The target was a bacterial YCII-related domain-containing protein.

Target sequence: MSICIDFFYFMKNDPDKIREVVPAHIAYWKNNNFEKYIGGPFADRSGGLISFEAMGLADATAIIEKDPFIVHGLIAEKWIKEWMPEK

Starting nanobody, numbered sequentially along the chain: EVQLVESGGGLVQPGGSLRLSCAASGFTFRLYVMSWVRQAPGKGLEWIGRITYSGSTAYNPSLKSLVTISRDNSKNTLYLQMNSLRAEDTATYYCARDLWYYLPGPPNSTDGLDYWGQGTTVTVSS

Predicted structure:
């Protein structure tokens, strides 16, 4: 049974390093065919929201920790929550 | 490797129209926001506008009435339609891959443009 995960994050103020890492971040999320992926930065671009389906919170956390933004130490704050959207 | 190649520039009379093309290769074009930028002789860079993955556009307000950006993801091609051209529109026009979504700054910043074409020159002269 998969669950819906919301990953909220805010970036460190390091625009040169962010520019260098952004292509890897895009490739990681958009090329790996994560189930029901939707994501993008906040309107003020201080951080972003990524939502996807995973097999549980531990599985989701492992996926998120491979994000190049995390790998390169560019995230200042993050939250990972199971989300139960009403339809 | 990322490549962006502009074409369609040339000499055009005032009041005329021109469509520029940008052929993209070496990356998954449909996943990237793309921008057009120009540089008039002796002037700084001027951001023209951008187009998102879904085709939504944003334009420099001073140029909005002159330009339309479109894309064809099946052909990996970005377009700039320019109308009612004036002598002041004489410039080298560049397409660029745009990381703006991930970088703080004003919407007209060129700081997020990581790969640029070589440019195509438009000359508006009678």
């Amino acid at each position: 049974m998969s669950i819906c995960i919301d990953f909220f994050y805010f970036m460190k103020n390091d625009p040169d390093k962010i520019r260098e890492v952004v292509p890897a971040h895009i490739a990681y999320w958009k090329n790996n065919n994560f189930e029901k992926y939707i994501g993008g930065p906040f309107a003020d671009r201080s951080g972003g929201l990524i939502s996807f389906e995973a097999m549980g919170l531990a599985d989701a956390t492992a996926i998120i920790e491979k994000d190049p933004f995390i790998v390169h130490g560019l995230i200042a704050e993050k939250w990972i929550k199971e989300w139960m959207p009403e339809k | 490797e990322v490549q962006l190649v502009e074409s369609g520039g040339g000499l055009v009379q005032p009041g005329g129209s021109l469509r520029l093309s940008c052929a993209a290769s070496g990356f998954t074009f449909r996943l990237y926001v793309m921008s057009w930028v120009r540089q008039a002789p002796g002037k700084g860079l001027e951001w023209i506008g951008r187009i998102t993955y879904s085709g939504s556009t944003a334009y420099n307000p001073s140029l909005k009435s002159l330009v339309t950006i479109s894309r064809d993801n099946s052909k990996n091609t970005l377009y700039l339609q320019m109308n009612s051209l004036r002598a002041e529109d004489t410039a080298t026009y560049y397409c660029a891959r745009d990381l703006w979504y991930y970088l703080p700054g004003p919407p007209n910043s060129t700081d997020g443009l990581d790969y640029w074409g070589q440019g195509t020159t438009v000359t508006v002269s009678s």

All structures and binding effects described here were computed predictions, not experimental measurements.

The first trial changed Pro104 to Trp in the binder's CDR3 loop. The predicted outcome was a large loss of affinity relative to the parent, the best design so far. The proline had only grazed target Arg45, and the variant could not be placed reliably on the target. Proline restricts the backbone, so it may have mattered mainly for the shape of the loop.

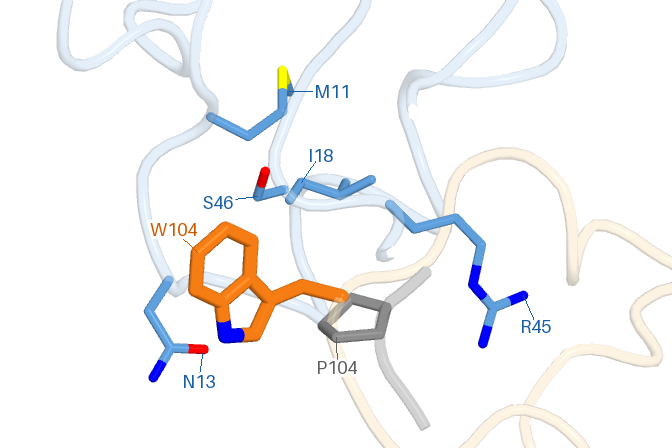
Pro104 to Trp near target Asn13, Ile18 and Arg45, with the old side chain gray, the new one orange and target residues blue. Only one of the repeated predictions is pictured each time, with dashes for its possible hydrogen bonds; a bond that most other predictions lack is treated as absent in the text.

Applied to the same parent, Tyr102 to Ala in CDR3 was predicted to disfavor binding strongly. The tyrosine had rested against target Val22, His25, Ile26, Pro41 and Phe69, and without it no dependable complex emerged. A methyl group probably could not fill this largely hydrophobic site.

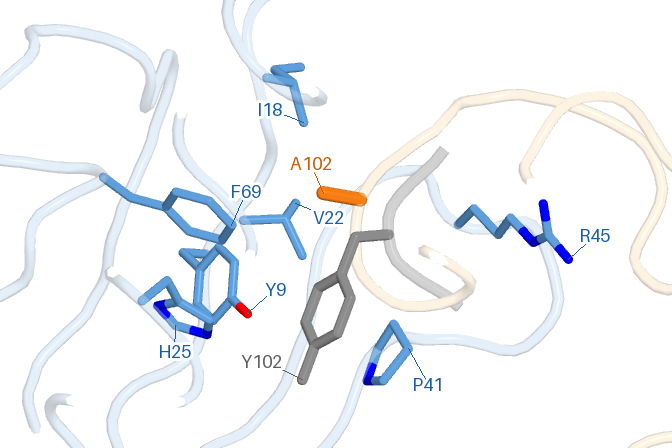
Tyr102 to Ala among target Val22, His25, Pro41 and Phe69.

With Trp100 to Pro, also in CDR3, engagement with the target was expected to fade sharply. Trp100 had lain against target Arg45 and hydrogen-bonded to it through the backbone, whereas the variant's position was uncertain. Proline removes the broad aromatic surface and constrains the main chain, either of which could have upset that arrangement.

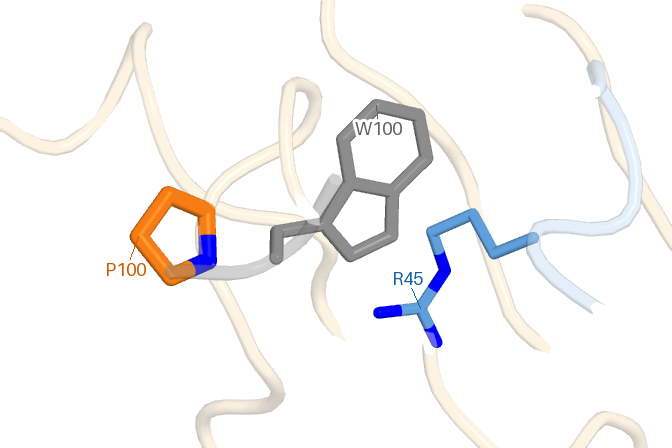
Trp100 to Pro beside target Arg45.

The next trial compared Tyr102 to Phe with the parent, and predicted binding was far worse. Phenylalanine retained the ring that had met the target patch around Val22 and Phe69, yet no convincing bound arrangement was found. The missing hydroxyl therefore seemed important, although the parent's contacts showed no hydrogen bond to explain why.

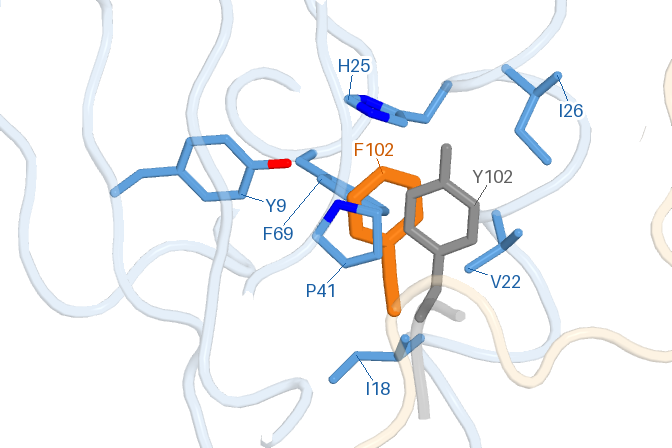
Tyr102 to Phe with target Tyr9, Val22, His25 and Phe69.

Arg30 to Ser in CDR1 was then combined with Tyr101 to Phe in CDR3. The predicted outcome was a gain of affinity, and both mutations were carried forward. Binder position 30 made no lasting target contact as either residue, while the ring at 101 lay against target Pro41 before and after. The contacts thus did not explain the gain, and this trial could not assign it to either mutation.

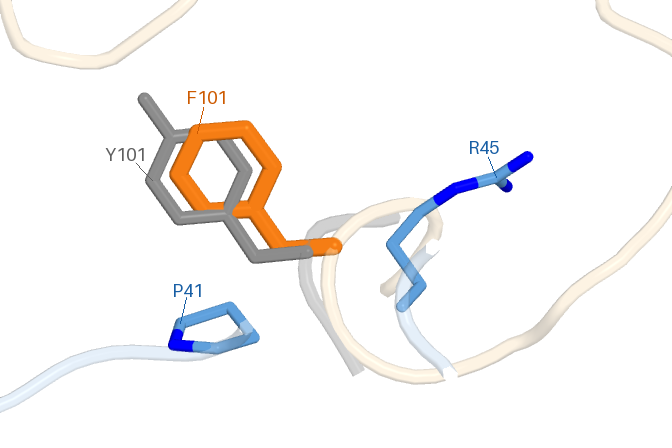
Tyr101 to Phe near target Pro41 and Arg45.

Applied to this new parent, Asn108 to Val in CDR3 favored binding in the prediction and was kept. Neither side chain touched the target consistently, but binder Phe101 gained a contact with target Ala43. The effect may have been indirect, with the branched valine biasing the loop toward a better-fitting shape.

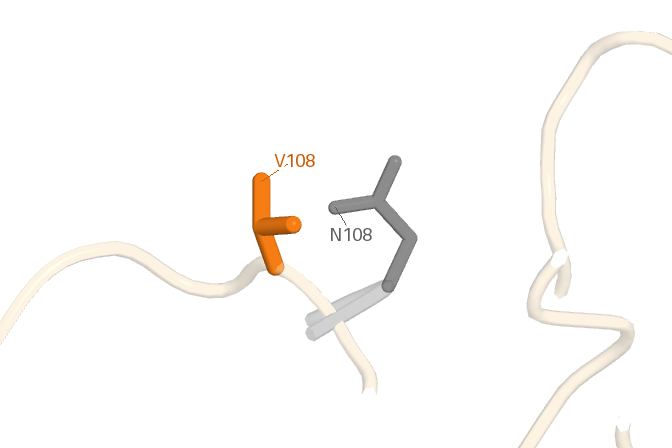
Asn108 to Val, with no target residue close enough to be drawn.

In the Arg97 to His variant, predicted engagement fell steeply. Arg97, at the base of CDR3, had only brushed target Pro23, and the variant had no well-defined position on the target. So slight a contact hardly accounted for the loss, which suggested that the arginine helped support the loop.

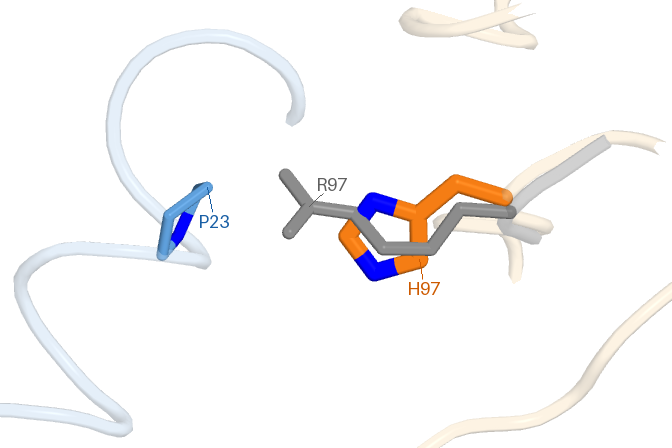
Arg97 to His near target Pro23, with the variant laid onto the parent's pose.

Set against the parent, Tyr32 to Leu in CDR1 together with Trp100 to His in CDR3 was computed to bind far worse. Tyr32 had contacted target Ile26 and Trp100 had covered target Arg45, but the variant gave no trustworthy complex. Both replacements were smaller and may have left gaps, though their effects could not be separated.

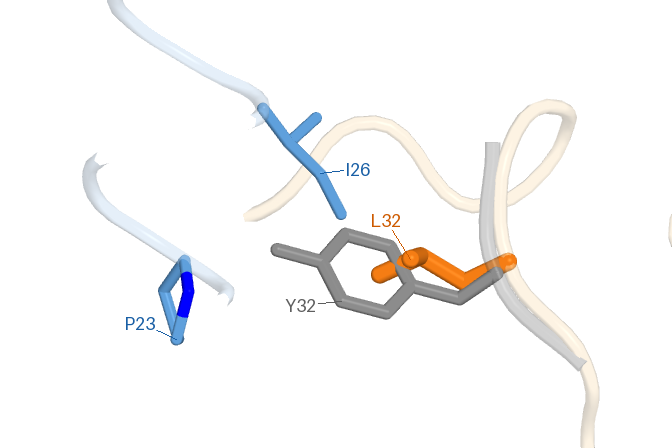
Tyr32 to Leu near target Pro23 and Ile26, with the variant laid onto the parent's pose.

Another trial at these positions paired Tyr32 to Met with Trp100 to Tyr. The predicted outcome was a loss of affinity. Met32 scarcely reached target Ile26, while Tyr100 still lay against target Arg45 and added hydrogen bonding to it, including through the backbone. Binder Pro104 gained contact with target Pro15, but binder Leu31, Leu99 and Leu103 lost their packing against target Ile26, Arg19 and Pro15, respectively. The new interactions apparently did not repay the lost packing, though neither mutation could be blamed alone.

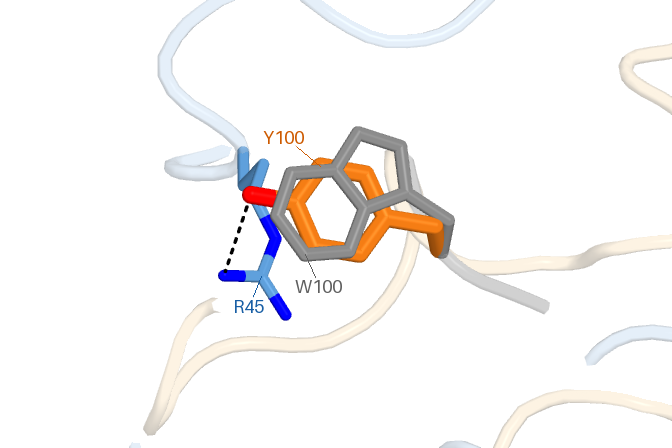
Trp100 to Tyr beside target Arg45.

Introduced into the parent's CDR3, Leu99 to Asp was predicted to disfavor binding heavily. Leucine had nestled against target Arg19 and Val22, and the aspartate variant could not be positioned with confidence. An acid near an arginine can look attractive, but arginine also has a hydrocarbon stem, and together with Val22 it probably offered a surface better suited to a nonpolar partner.

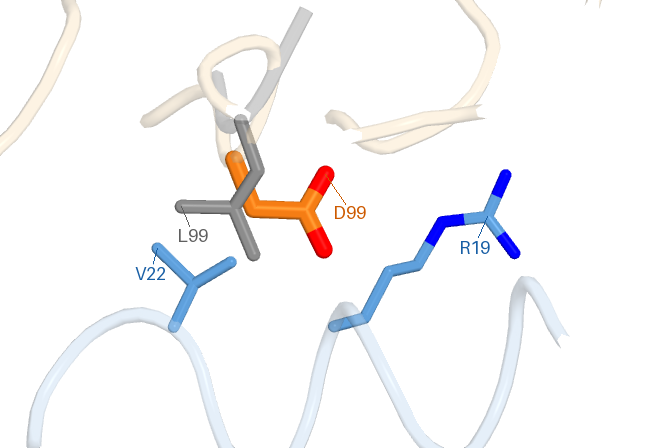
Leu99 to Asp with target Arg19 and Val22.

When Phe101 to Tyr was combined with Leu103 to Tyr in CDR3, modelled engagement weakened greatly. Phe101 had contacted target Pro41 and Ala43, while Leu103 had fitted against target Pro15, Ile18 and Arg19 and made a backbone hydrogen bond to Arg45. No reliable complex was obtained, so this trial alone could not show which site had suffered.

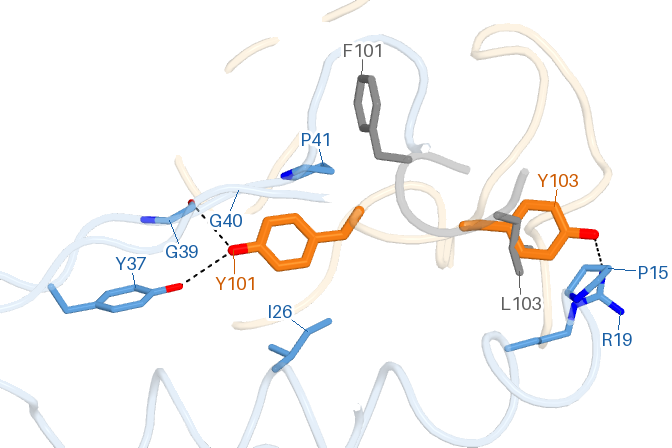
Leu103 to Tyr and Phe101 to Tyr, with target Pro15, Arg19, Ile26 and Pro41.

Against the same parent, Phe101 to Tyr alone was predicted to bind better, and this variant became the parent. The restored tyrosine kept the contacts with target Pro41 and Ala43, and binder Pro104 gained one with target Pro15, although no hydrogen bond explained the preference for the hydroxyl. The result pointed to Leu103 to Tyr as the damaging mutation in the preceding trial, perhaps because the ring was too bulky. It also suggested that Arg30 to Ser had supplied the earlier gain, though position 108 had changed in between.

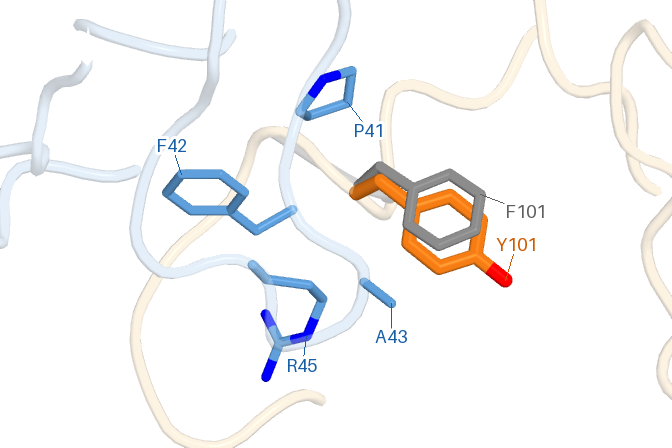
Phe101 to Tyr near target Pro41, Phe42, Ala43 and Arg45.

Tyr102 to Phe was next paired with Val108 to Asn, both in CDR3. The predicted outcome was a large loss of affinity. Tyr102 had still occupied the target patch around Val22 and Phe69, Val108 had lacked a stable target contact, and the variant found no clear binding position. The loss agreed with the earlier single mutations, which had favored tyrosine at 102 and valine at 108.

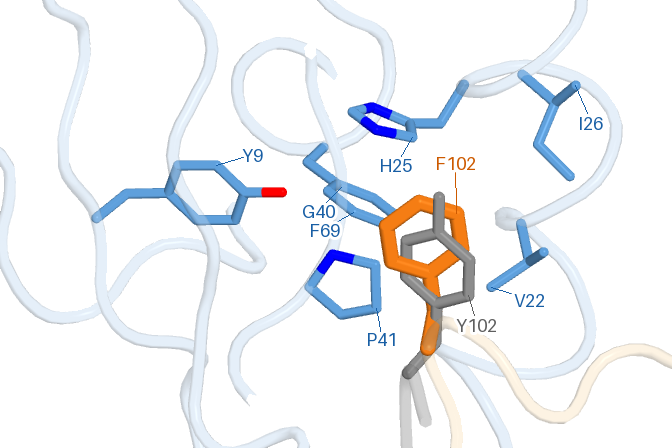
Tyr102 to Phe among target Val22, His25, Ile26, Pro41 and Phe69.

Applied to the parent, Pro104 to Ile strongly disfavored binding in the prediction. The proline had by now settled against target Pro15 and Ile18, whereas isoleucine lay against target Arg45 and Ser46 instead. Since tryptophan had also fared badly here, hydrophobic bulk seemed no substitute for the bend that proline imposes on a loop.

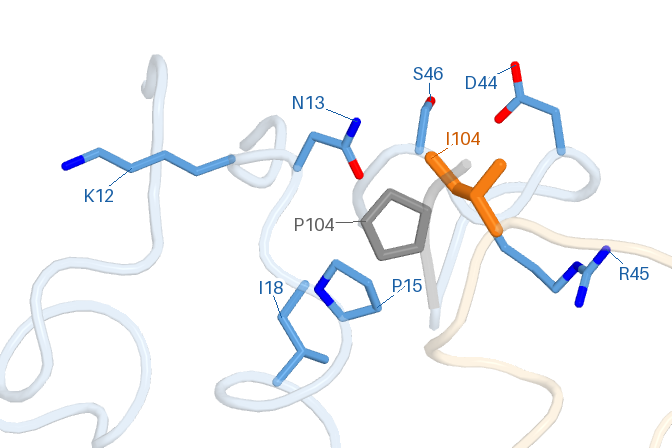
Pro104 to Ile with target Pro15, Ile18, Arg45 and Ser46.

With Thr28 to Gln in CDR1, engagement was expected to remain about steady, and the parent was retained. Threonine had leaned on target Lys30, while glutamine only skimmed target Lys30 and Asn31. This contact was probably peripheral enough for either polar side chain to serve.

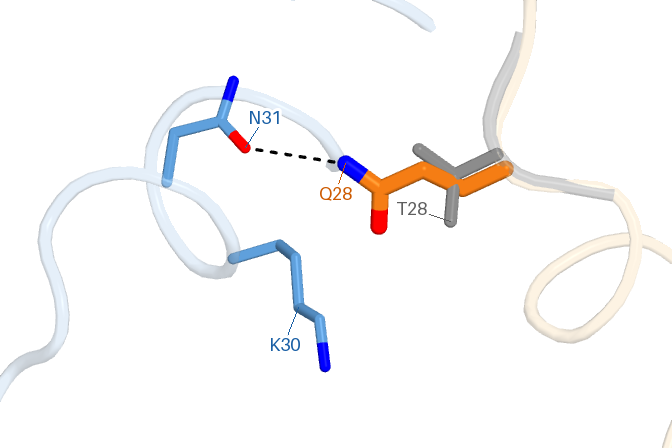
Thr28 to Gln near target Lys30 and Asn31.

Compared with the parent, Tyr102 to Phe combined with Leu103 to Phe in CDR3 was computed to bind far worse. Phe102 kept its contacts with target Val22, His25, Ile26 and Phe69 but lost Pro41. Phe103 preserved the leucine's contacts, including the backbone hydrogen bond to target Arg45. Nearby, however, binder Tyr101 parted from target Ala43, and binder Pro104 from target Pro15 and Ile18, suggesting that the loop sat less snugly. Because Tyr102 to Phe had been very harmful alone, the cost of Phe103 remained unknown.

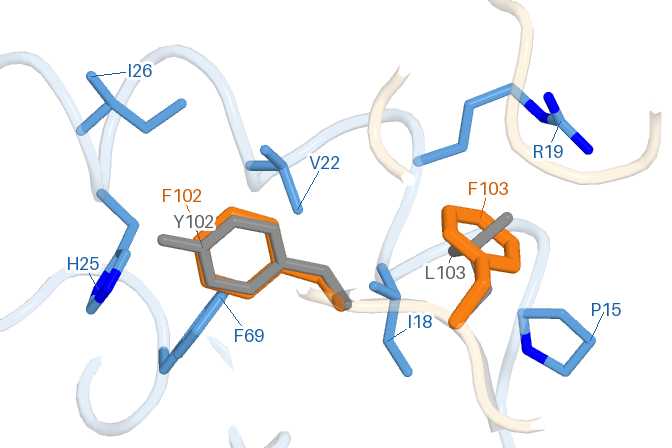
Tyr102 to Phe and Leu103 to Phe, with target Pro15, Ile18, Arg19, Val22, His25 and Phe69.

A further trial changed Arg97 to Phe at the base of CDR3. The predicted outcome was a large loss of affinity. Arginine's only target contact had been a faint one with Pro23, yet the variant, like the histidine version, could not be placed securely. A ring may have been unable to replace the long, charged side chain within the nanobody's own structure.

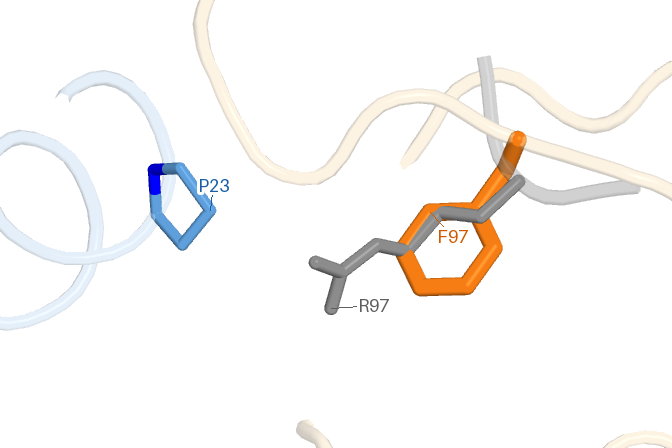
Arg97 to Phe near target Pro23, with the variant laid onto the parent's pose.

The best design overall was the parent obtained on restoring Tyr101. It differed from the start only by Arg30 to Ser and Asn108 to Val, yet it was predicted to bind far better, and its interface was modelled with confidence.

Final sequence: EVQLVESGGGLVQPGGSLRLSCAASGFTFSLYVMSWVRQAPGKGLEWIGRITYSGSTAYNPSLKSLVTISRDNSKNTLYLQMNSLRAEDTATYYCARDLWYYLPGPPVSTDGLDYWGQGTTVTVSS

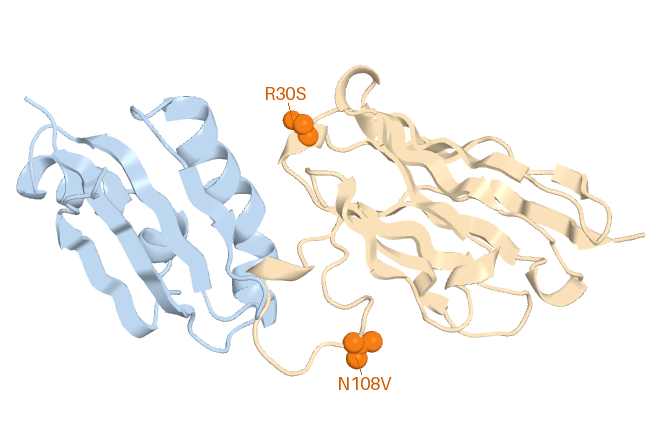
The whole final complex, with the target pale blue, the binder pale orange and the changed side chains, Ser30 and Val108, as orange spheres.

For this target, the predictions favored an interface carried mainly by CDR3. At its center was a tyrosine at 102, hydroxyl included, against target Val22, His25, Ile26, Pro41 and Phe69. Nonpolar binder residues Leu99, Leu103 and Pro104 covered the target's helical surface at Pro15, Ile18, Arg19 and Val22. Aromatic rings suited positions 100 and 101, with tryptophan on target Arg45 and preferably tyrosine on target Pro41 and Ala43. Backbone hydrogen bonds tied binder Leu103 and Gly105 to target Arg45, and binder Asp111 to target Arg19. From CDR1, Leu31 and Tyr32 covered target Ile26, while position 28, near target Lys30, accepted threonine or glutamine.

The predictions also favored Arg97, Val108 and, less certainly, Ser30 in the binder, despite their having little or no target contact. They argued against trimming Tyr102, replacing Pro104 with a bulkier residue, or shrinking Tyr32 and Trp100 together, and against placing a ring at 97, an acid at 99, proline at 100 or tyrosine at 103.